Designing a minibinder against a PD(D/E)XK endonuclease domain

The site on this PD(D/E)XK endonuclease domain-containing protein from Pseudomonadota posed two chemical problems at once. An exposed strand edge offered backbone hydrogen bonds, with charged side chains at either end, while the neighbouring helix presented a largely nonpolar face to be covered. The starting 93-residue minibinder met the edge with its first strand and the helix with its first and third helices. Every structure and outcome here was predicted by a model, and no binding was measured.

Target sequence: MLDGNVAPQTRDYFAEMYVAGVLADAGWDVYFPRRDRGFDMIVSRPAEGTTIVRPVQVKGKYATDGKTNKATYGYIGRLTAFHDDMILAIPYFTSDNLAAPTLIAWMPRSAISPHTKGWKCEPAKFMGGVPKPRPGFVHFFGTPGLSAFEAQVGISLL

Starting binder: DEVNVIVEDEDGEIVPIRMSRGFFGKMIALFIELIAELAQNPKKSKKALKKKFKRFERIIMKAAKREGIPGIEVFVEYLERLFDEALELVRSQ

Predicted structure:
Amino acid sequence: MLDGNVAPQTRDYFAEMYVAGVLADAGWDVYFPRRDRGFDMIVSRPAEGTTIVRPVQVKGKYATDGKTNKATYGYIGRLTAFHDDMILAIPYFTSDNLAAPTLIAWMPRSAISPHTKGWKCEPAKFMGGVPKPRPGFVHFFGTPGLSAFEAQVGISLL
Amino acid sequence: DEVNVIVEDEDGEIVPIRMSRGFFGKMIALFIELIAELAQNPKKSKKALKKKFKRFERIIMKAAKREGIPGIEVFVEYLERLFDEALELVRSQ
């Protein structure tokens, strides 16, 4: 969001809190750090003999903003922090629905790649205002995508 | 069925807050409705929108007192900071 064409968006706070609700409903404890610490939240859940901890960044994608190449290039702006165990949550919204995203992608650190002025991760595209997972990325969406983070093993793009 | 919500306050203090999953979900649903209302009413006065947050705060504090959720005020303060940031963004557009 450094090119001057992207205004800050109030609905990003909607996206952050919606994702927190989904994570809590899925059984994660939710930690809200100070907002200047680089992650929107940190989530944890018990596992056999240990605790799984995942830092989370939320990057909402909106069909109503997609008048530019950003939706097609998967640009997610500047990220202030990275962690190998992180979740990048990408809720996708249509122009008319701020109450619930159509899809949520749960992306591992390994799926985030450099872009000219920041970072990109493009598991879905907007087709006629409707988000559609790209071929080969369907497994990152919904319950299957989130459930992959309940184990300590790494998550591949495939 | 309970969830731990842990909040780092502005002084860096870590405050764990234990509540039912249902309480957390309802509180979040009410809050995101407020954010949606901000986004849909960019011309509404700052005072009117802050009044809506104060109503939300009263609802949550009353419900939390009934259910015995110590520390909930710290999370409400966190939500107020998010709301105020969102409000300033709407006004800047």

Each variant was compared with the parent, the best design up to that point. All edits were in the binder.

1. Phe24Met + Ala36Ser altered the first helix, where Phe24 lay against target Ala24 and Phe32, and Ala36 against target Phe14 and Leu98. Predicted affinity decreased sharply. Methionine kept only the Ala24 contact, and serine merely grazed its neighbours. Losing an aromatic partner for Phe32 and putting a hydroxyl in a greasy spot could each have contributed.

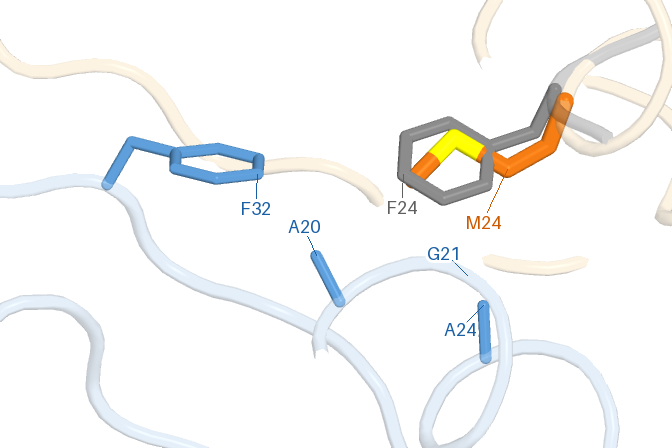
Phe24Met beside target Ala20, Gly21, Ala24 and Phe32, with the old side chain gray, the new one orange and target residues blue. Each close-up shows one of several predicted models, with close polar atoms joined by dashes; the description keeps to bonds found in a majority of the models.

2. In Ile28Phe + Leu38Ile + Ala39Ser, Ile28 had packed against target Met17, Leu38 had no persistent partner, and Ala39 brushed target Thr10 and Leu98. The variant scored far below the parent. The model could not place the binder with confidence, so crowding by the new ring was only a guess at the cause.

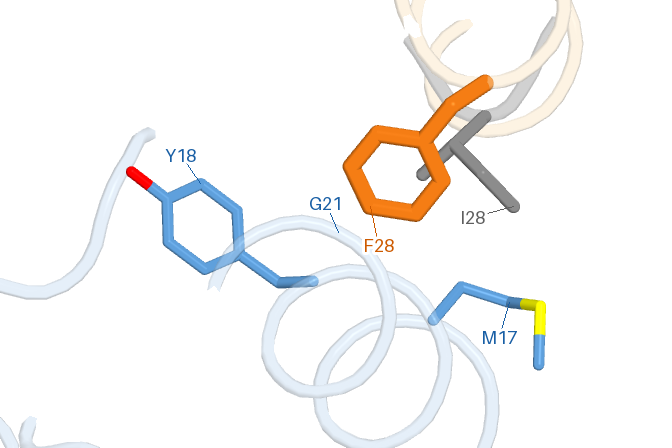
Ile28Phe with target Met17, Tyr18 and Gly21.

3. Arg21Leu + Leu38Lys replaced the same leucine and an arginine that hydrogen-bonded to the target Ala24 backbone and leaned on Asp25. A large decrease in predicted affinity followed. Leu21 kept only packing against Ala24, while Lys38 reached target Thr10 and binder Val90 lost it. The missing hydrogen bond was a plausible cost, though the lysine may have shared the blame.

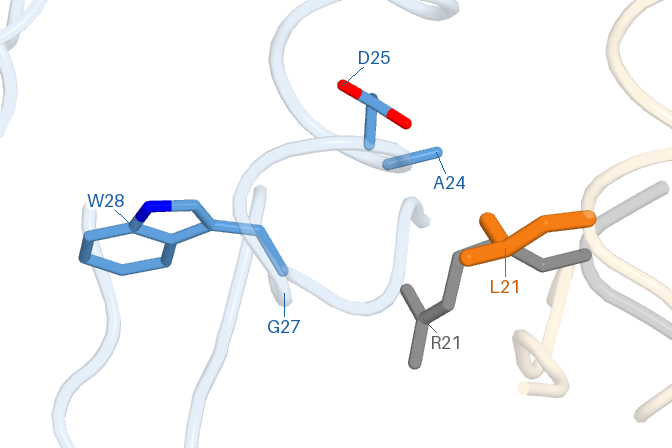
Arg21Leu with target Ala24, Asp25, Gly27 and Trp28.

4. Ile6Thr + Asp9Leu changed the first strand. Ile6 paired through its backbone with target Val30 and Phe32 and rested on Tyr31, while Asp9 only skimmed target Arg34. Predicted affinity increased, and this variant became the parent. Both new residues kept the old contacts, and binder Glu10 gained a backbone hydrogen bond to Arg34. Threonine is β-branched and comfortable in strands, and the end of the strand may have settled better, but neither edit was tested alone.

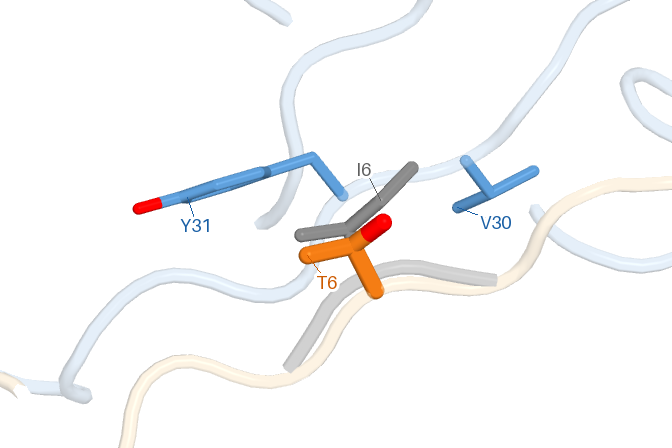
Ile6Thr with target Val30 and Tyr31.

5. Asn4Ile + Glu10Asp came next. Asn4 hydrogen-bonded to target Asp29 and paired with Val30, and Glu10 held target Arg34 through its backbone. The variant scored level with the parent and was not kept. Isoleucine gave up the side-chain bond to Asp29, but the backbone bonds survived at both positions, suggesting that the main chain did most of the work there.

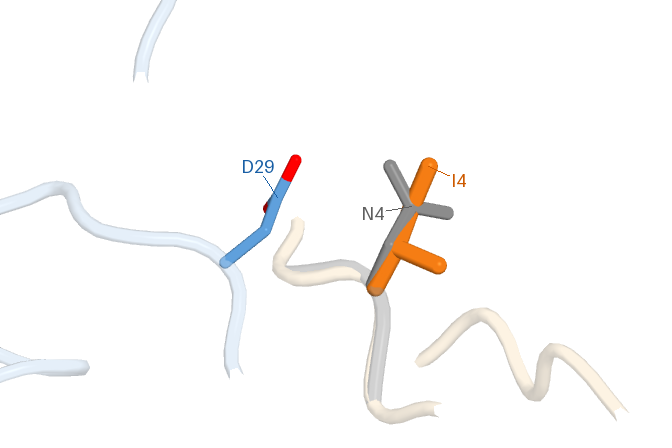
Asn4Ile with target Asp29.

6. Ile14Val + Ala39Arg + Ala86Tyr shortened a residue resting on target Tyr31 and enlarged two alanines. Ala39 lay near target Thr10 and Leu98, while Ala86 touched Tyr13 and bonded through its backbone to Thr10. This combination scored below the parent. Val14 nearly lost Tyr31, and Tyr86 packed against Thr10 and Tyr13 without the hydrogen bond. Arg39 reached the target Asp96 backbone but sat close to Arg11, where repulsion may have offset that gain.

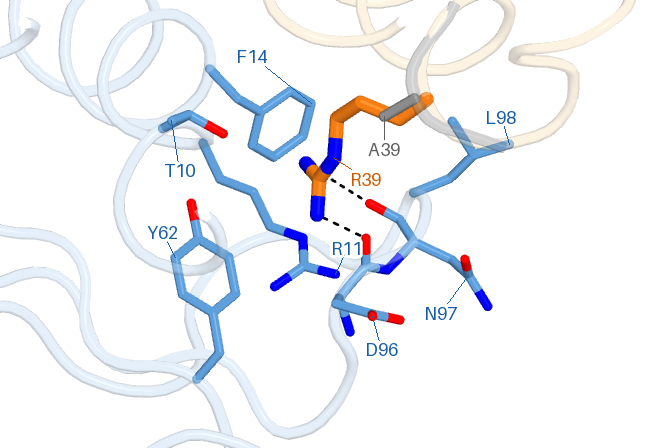
Ala39Arg among target Thr10, Arg11, Phe14, Asp96 and Leu98.

7. In Glu10Asp + Leu82Phe + Glu85Ala, Glu10 had its backbone bond to target Arg34, Leu82 covered target Tyr13 and Met17, and Glu85 hydrogen-bonded to Tyr13 and formed a salt bridge with Arg35. Predicted affinity decreased steeply. Asp10 and Phe82 kept their partners, but Ala85 lost both polar interactions. Since Glu10Asp had been tolerated in variant 5, the likelier causes were the missing carboxylate or the bulkier ring.

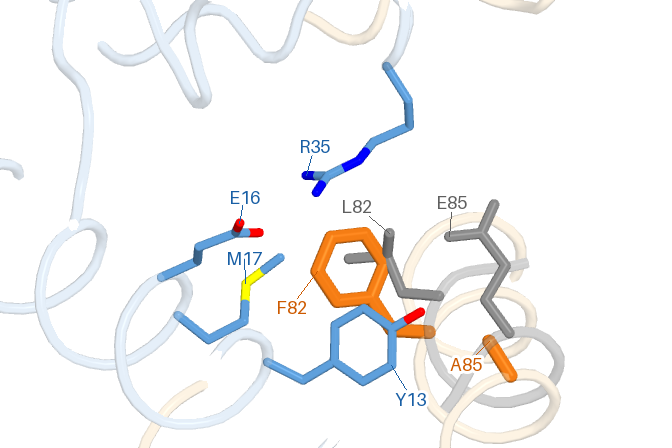
Leu82Phe and Glu85Ala with target Tyr13, Glu16, Met17 and Arg35.

8. Gln40Phe + Leu89Arg exchanged a glutamine with no regular partner and a leucine spanning target Pro8, Gln9 and Tyr13. The result was a decrease in predicted affinity. Phe40 found target Asp96, Asn97 and Leu98, but Arg89 retained only Gln9. A positive charge may have been ill suited to the start of the target helix, where the backbone is already partially positive.

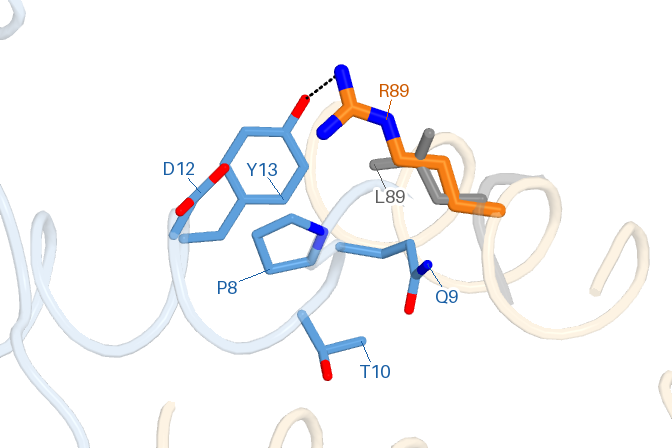
Leu89Arg with target Pro8, Gln9, Thr10, Asp12 and Tyr13.

9. Ile32Leu + Ala36Val involved two residues on target Phe14, with Ile32 also touching Met17 and Tyr18, and Ala36 also touching Leu98. Predicted affinity was essentially unchanged, and the parent stayed. Leu32 let go of Met17, while Val36 kept both partners. This patch apparently accepted modest changes of shape when the side chains remained nonpolar.

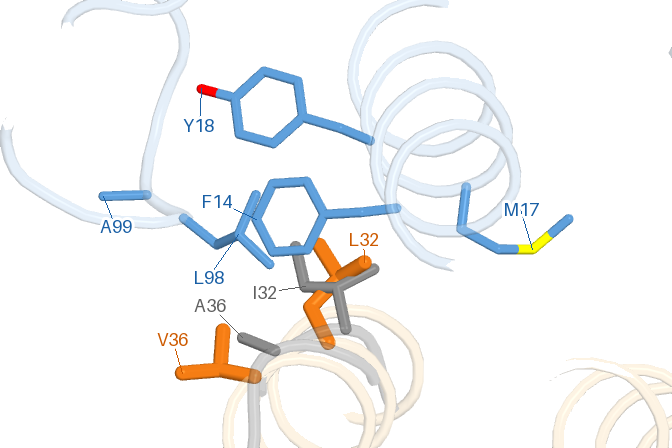
Ile32Leu and Ala36Val with target Phe14, Met17, Tyr18 and Leu98.

10. Phe31Met + Ile35Asn + Leu89Glu replaced three residues along the target helix: Phe31 on Met17, Ile35 on Thr10, Tyr13 and Phe14, and Leu89 on Pro8, Gln9 and Tyr13. The variant scored well below the parent. Met31 and Asn35 packed only against Phe14, Glu89 hardly reached Tyr13, and binder Ile32 slipped off Phe14 and Met17. An amide in this nonpolar layer may have disturbed the packing, although the edits could not be separated.

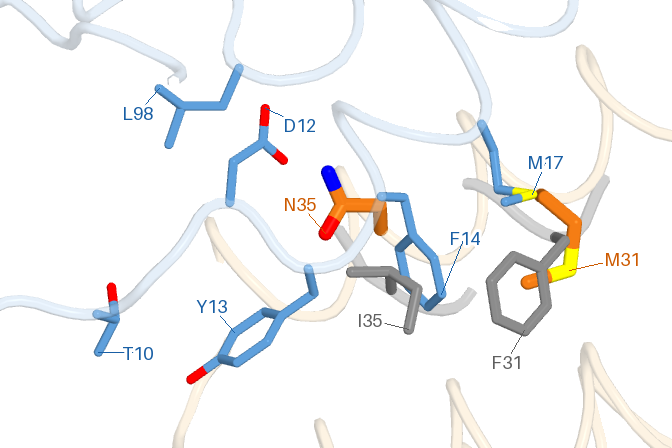
Ile35Asn and Phe31Met with target Thr10, Tyr13, Phe14 and Met17.

11. With Thr6Leu + Arg21Phe + Ile28Ala, the old residues were Thr6, paired with the target strand and resting on Tyr31, Arg21 against target Ala24 and Asp25, and Ile28 against Met17. Predicted affinity decreased greatly. Leu6 preserved the strand contacts, but Phe21 touched only Asp25 and Ala28 scarcely reached Met17. A ring beside a carboxylate and a gap over the methionine were both plausible penalties.

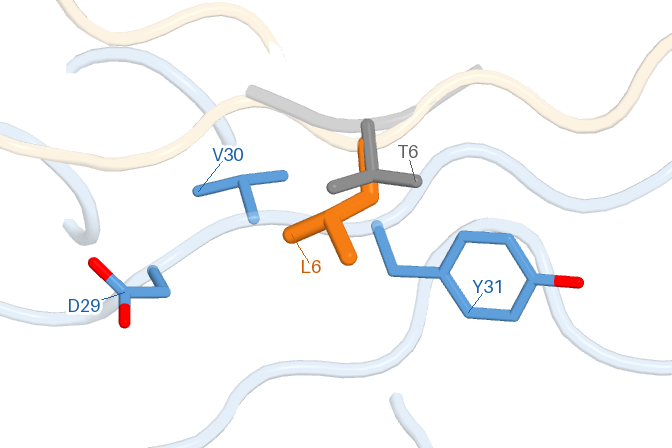
Thr6Leu with target Asp29, Val30 and Tyr31.

12. Glu8Ile + Phe75Val + Leu89Asn removed a glutamate that formed salt bridges with target Arg34 and Arg37, a ring on target Phe32, and the leucine over Pro8, Gln9 and Tyr13. This variant fell far below the parent. Ile8 stayed paired with the strand but lost the salt bridges, Val75 had no stable contact, and Asn89 kept only Gln9. Leaving the arginines without their counter-charge and Phe32 less covered probably both hurt.

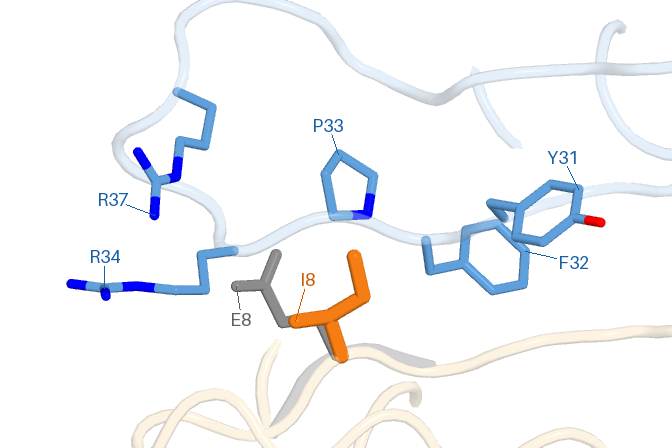
Glu8Ile with target Tyr31, Phe32, Pro33, Arg34 and Arg37.

13. Phe31Leu + Leu38Gln changed residues that, in this parent, touched target Met17 and Thr10 respectively. There was a large decrease in predicted affinity. Leu31 still met Met17 and Gln38 grazed Thr10, but binder Ile32, Ile35 and Ala36 each lost some hold on the target helix. The original side chains may have helped position the binder's first helix.

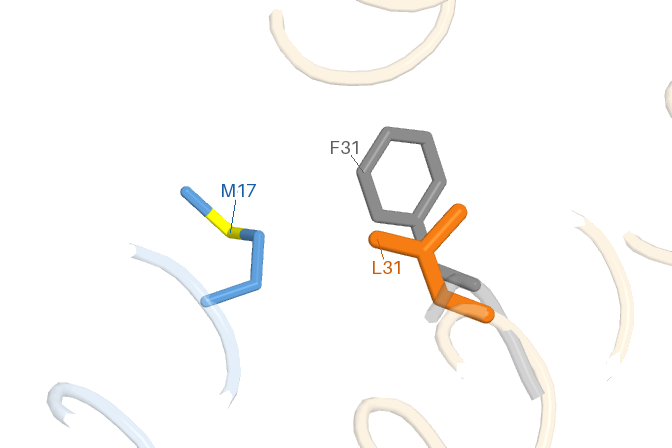
Phe31Leu with target Met17.

14. Val3Thr + Leu9Phe altered two lightly engaged strand residues, Val3 near target Ala24, Trp28 and Asp29, and Leu9 near Arg34. The pair scored far below the parent. Thr3 hydrogen-bonded to Asp29 and the Trp28 backbone, binder Asn4 lost its side-chain bond to Asp29, and Phe9 remained peripheral. These contacts did not explain so large a drop.

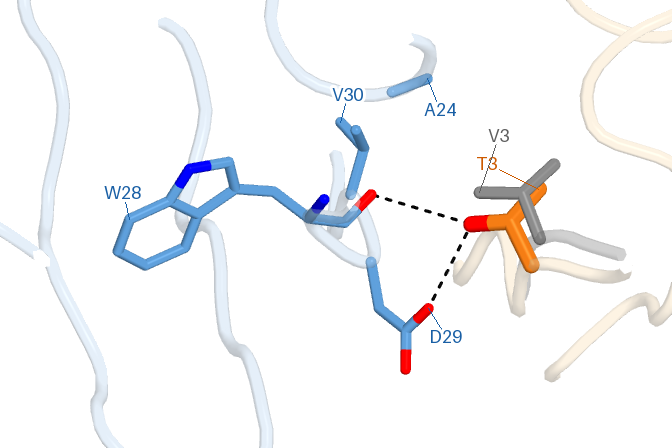
Val3Thr with target Ala24, Trp28, Asp29 and Val30.

15. Val3Met + Glu33Ala + Leu89Glu combined edits to the lightly engaged Val3, to Glu33, which had no lasting target contact, and to the leucine on target Pro8, Gln9 and Tyr13. Predicted affinity increased, making this the new parent. Met3 packed against target Ala24, Asp29 and Val30, binder Arg21 gained a salt bridge to Asp29, and Ala33 stayed clear of the target. Glu89 hydrogen-bonded to Thr10 and to the backbone of Gln9 and Thr10, as a carboxylate capping the start of a helix would. It had made no such bonds in variant 10, so any benefit probably depended on the surrounding packing, and the credit could not be divided among the edits.

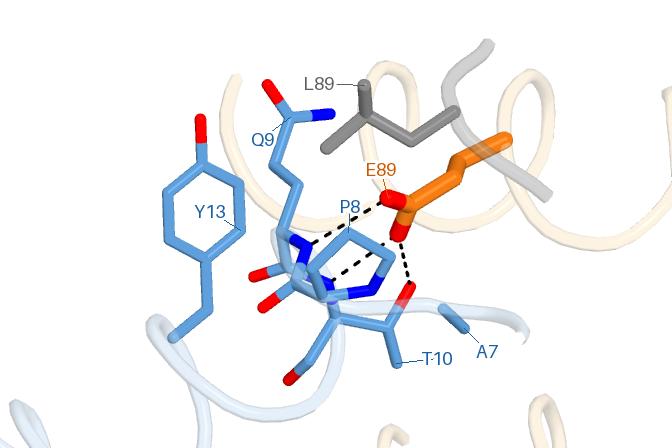
Leu89Glu with target Ala7, Pro8, Gln9, Thr10 and Tyr13.

16. Phe31Tyr + Phe75Tyr + Leu82Met added hydroxyls to the rings on target Met17 and Phe32 and replaced the leucine on Tyr13. The variant scored below the parent. Both tyrosines kept their partners and Met82 added Met17, but binder Met3 lost Val30 and Glu85 lost a backbone bond to Gln9. Partly burying the hydroxyls may have carried a cost, though the contacts gave no clear answer.

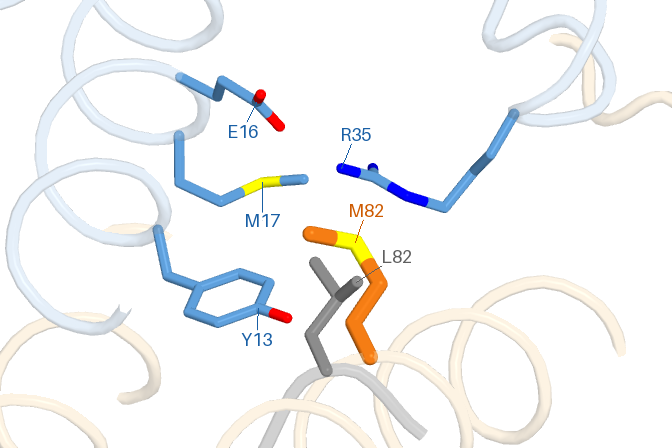
Leu82Met with target Tyr13, Glu16, Met17 and Arg35.

The best design was variant 15, which carried Val3Met + Ile6Thr + Asp9Leu + Glu33Ala + Leu89Glu. Its predicted affinity was far above that of the start, and its interface was modelled with confidence.

Final binder: DEMNVTVELEDGEIVPIRMSRGFFGKMIALFIALIAELAQNPKKSKKALKKKFKRFERIIMKAAKREGIPGIEVFVEYLERLFDEALEEVRSQ

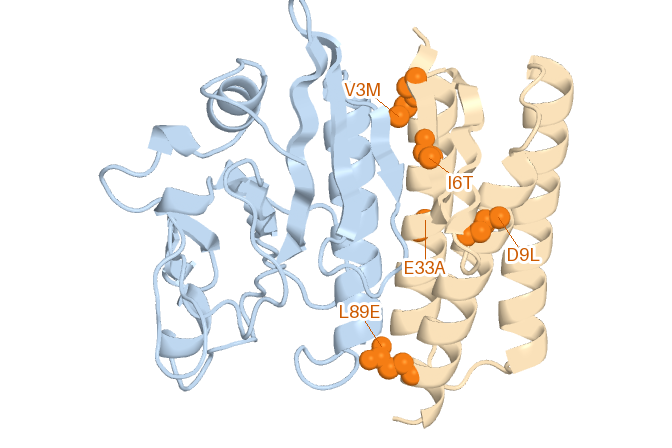
The final complex, with the target pale blue, the binder pale orange and side chains differing from the start as orange spheres.

Along the target's strand edge, the predictions favored backbone pairing from binder positions 4, 6 and 8, with some freedom of side chain at 4. They favored an acid at 8 for target Arg34 and Arg37, and arginine at 21 and methionine at 3 near target Ala24 and Asp29. Over the nonpolar face, they favored phenylalanines at 24 and 75 against target Phe32, Phe31 and Ile28 against Met17, and aliphatic residues at 32, 35 and 36 around Phe14. Toward the start of the target helix, they favored leucine at 82 and glutamate at 85 beside Tyr13, and glutamate at 89 where it could reach the Gln9 and Thr10 backbone.

The changes to avoid, all inferred from combined edits, were shrinking the nonpolar anchors or making them polar, replacing binder Leu38, removing the charges at 8, 21 or 85, and putting arginine at 39 or 89. New contacts alone did not ensure higher predicted affinity, particularly when established ones were lost.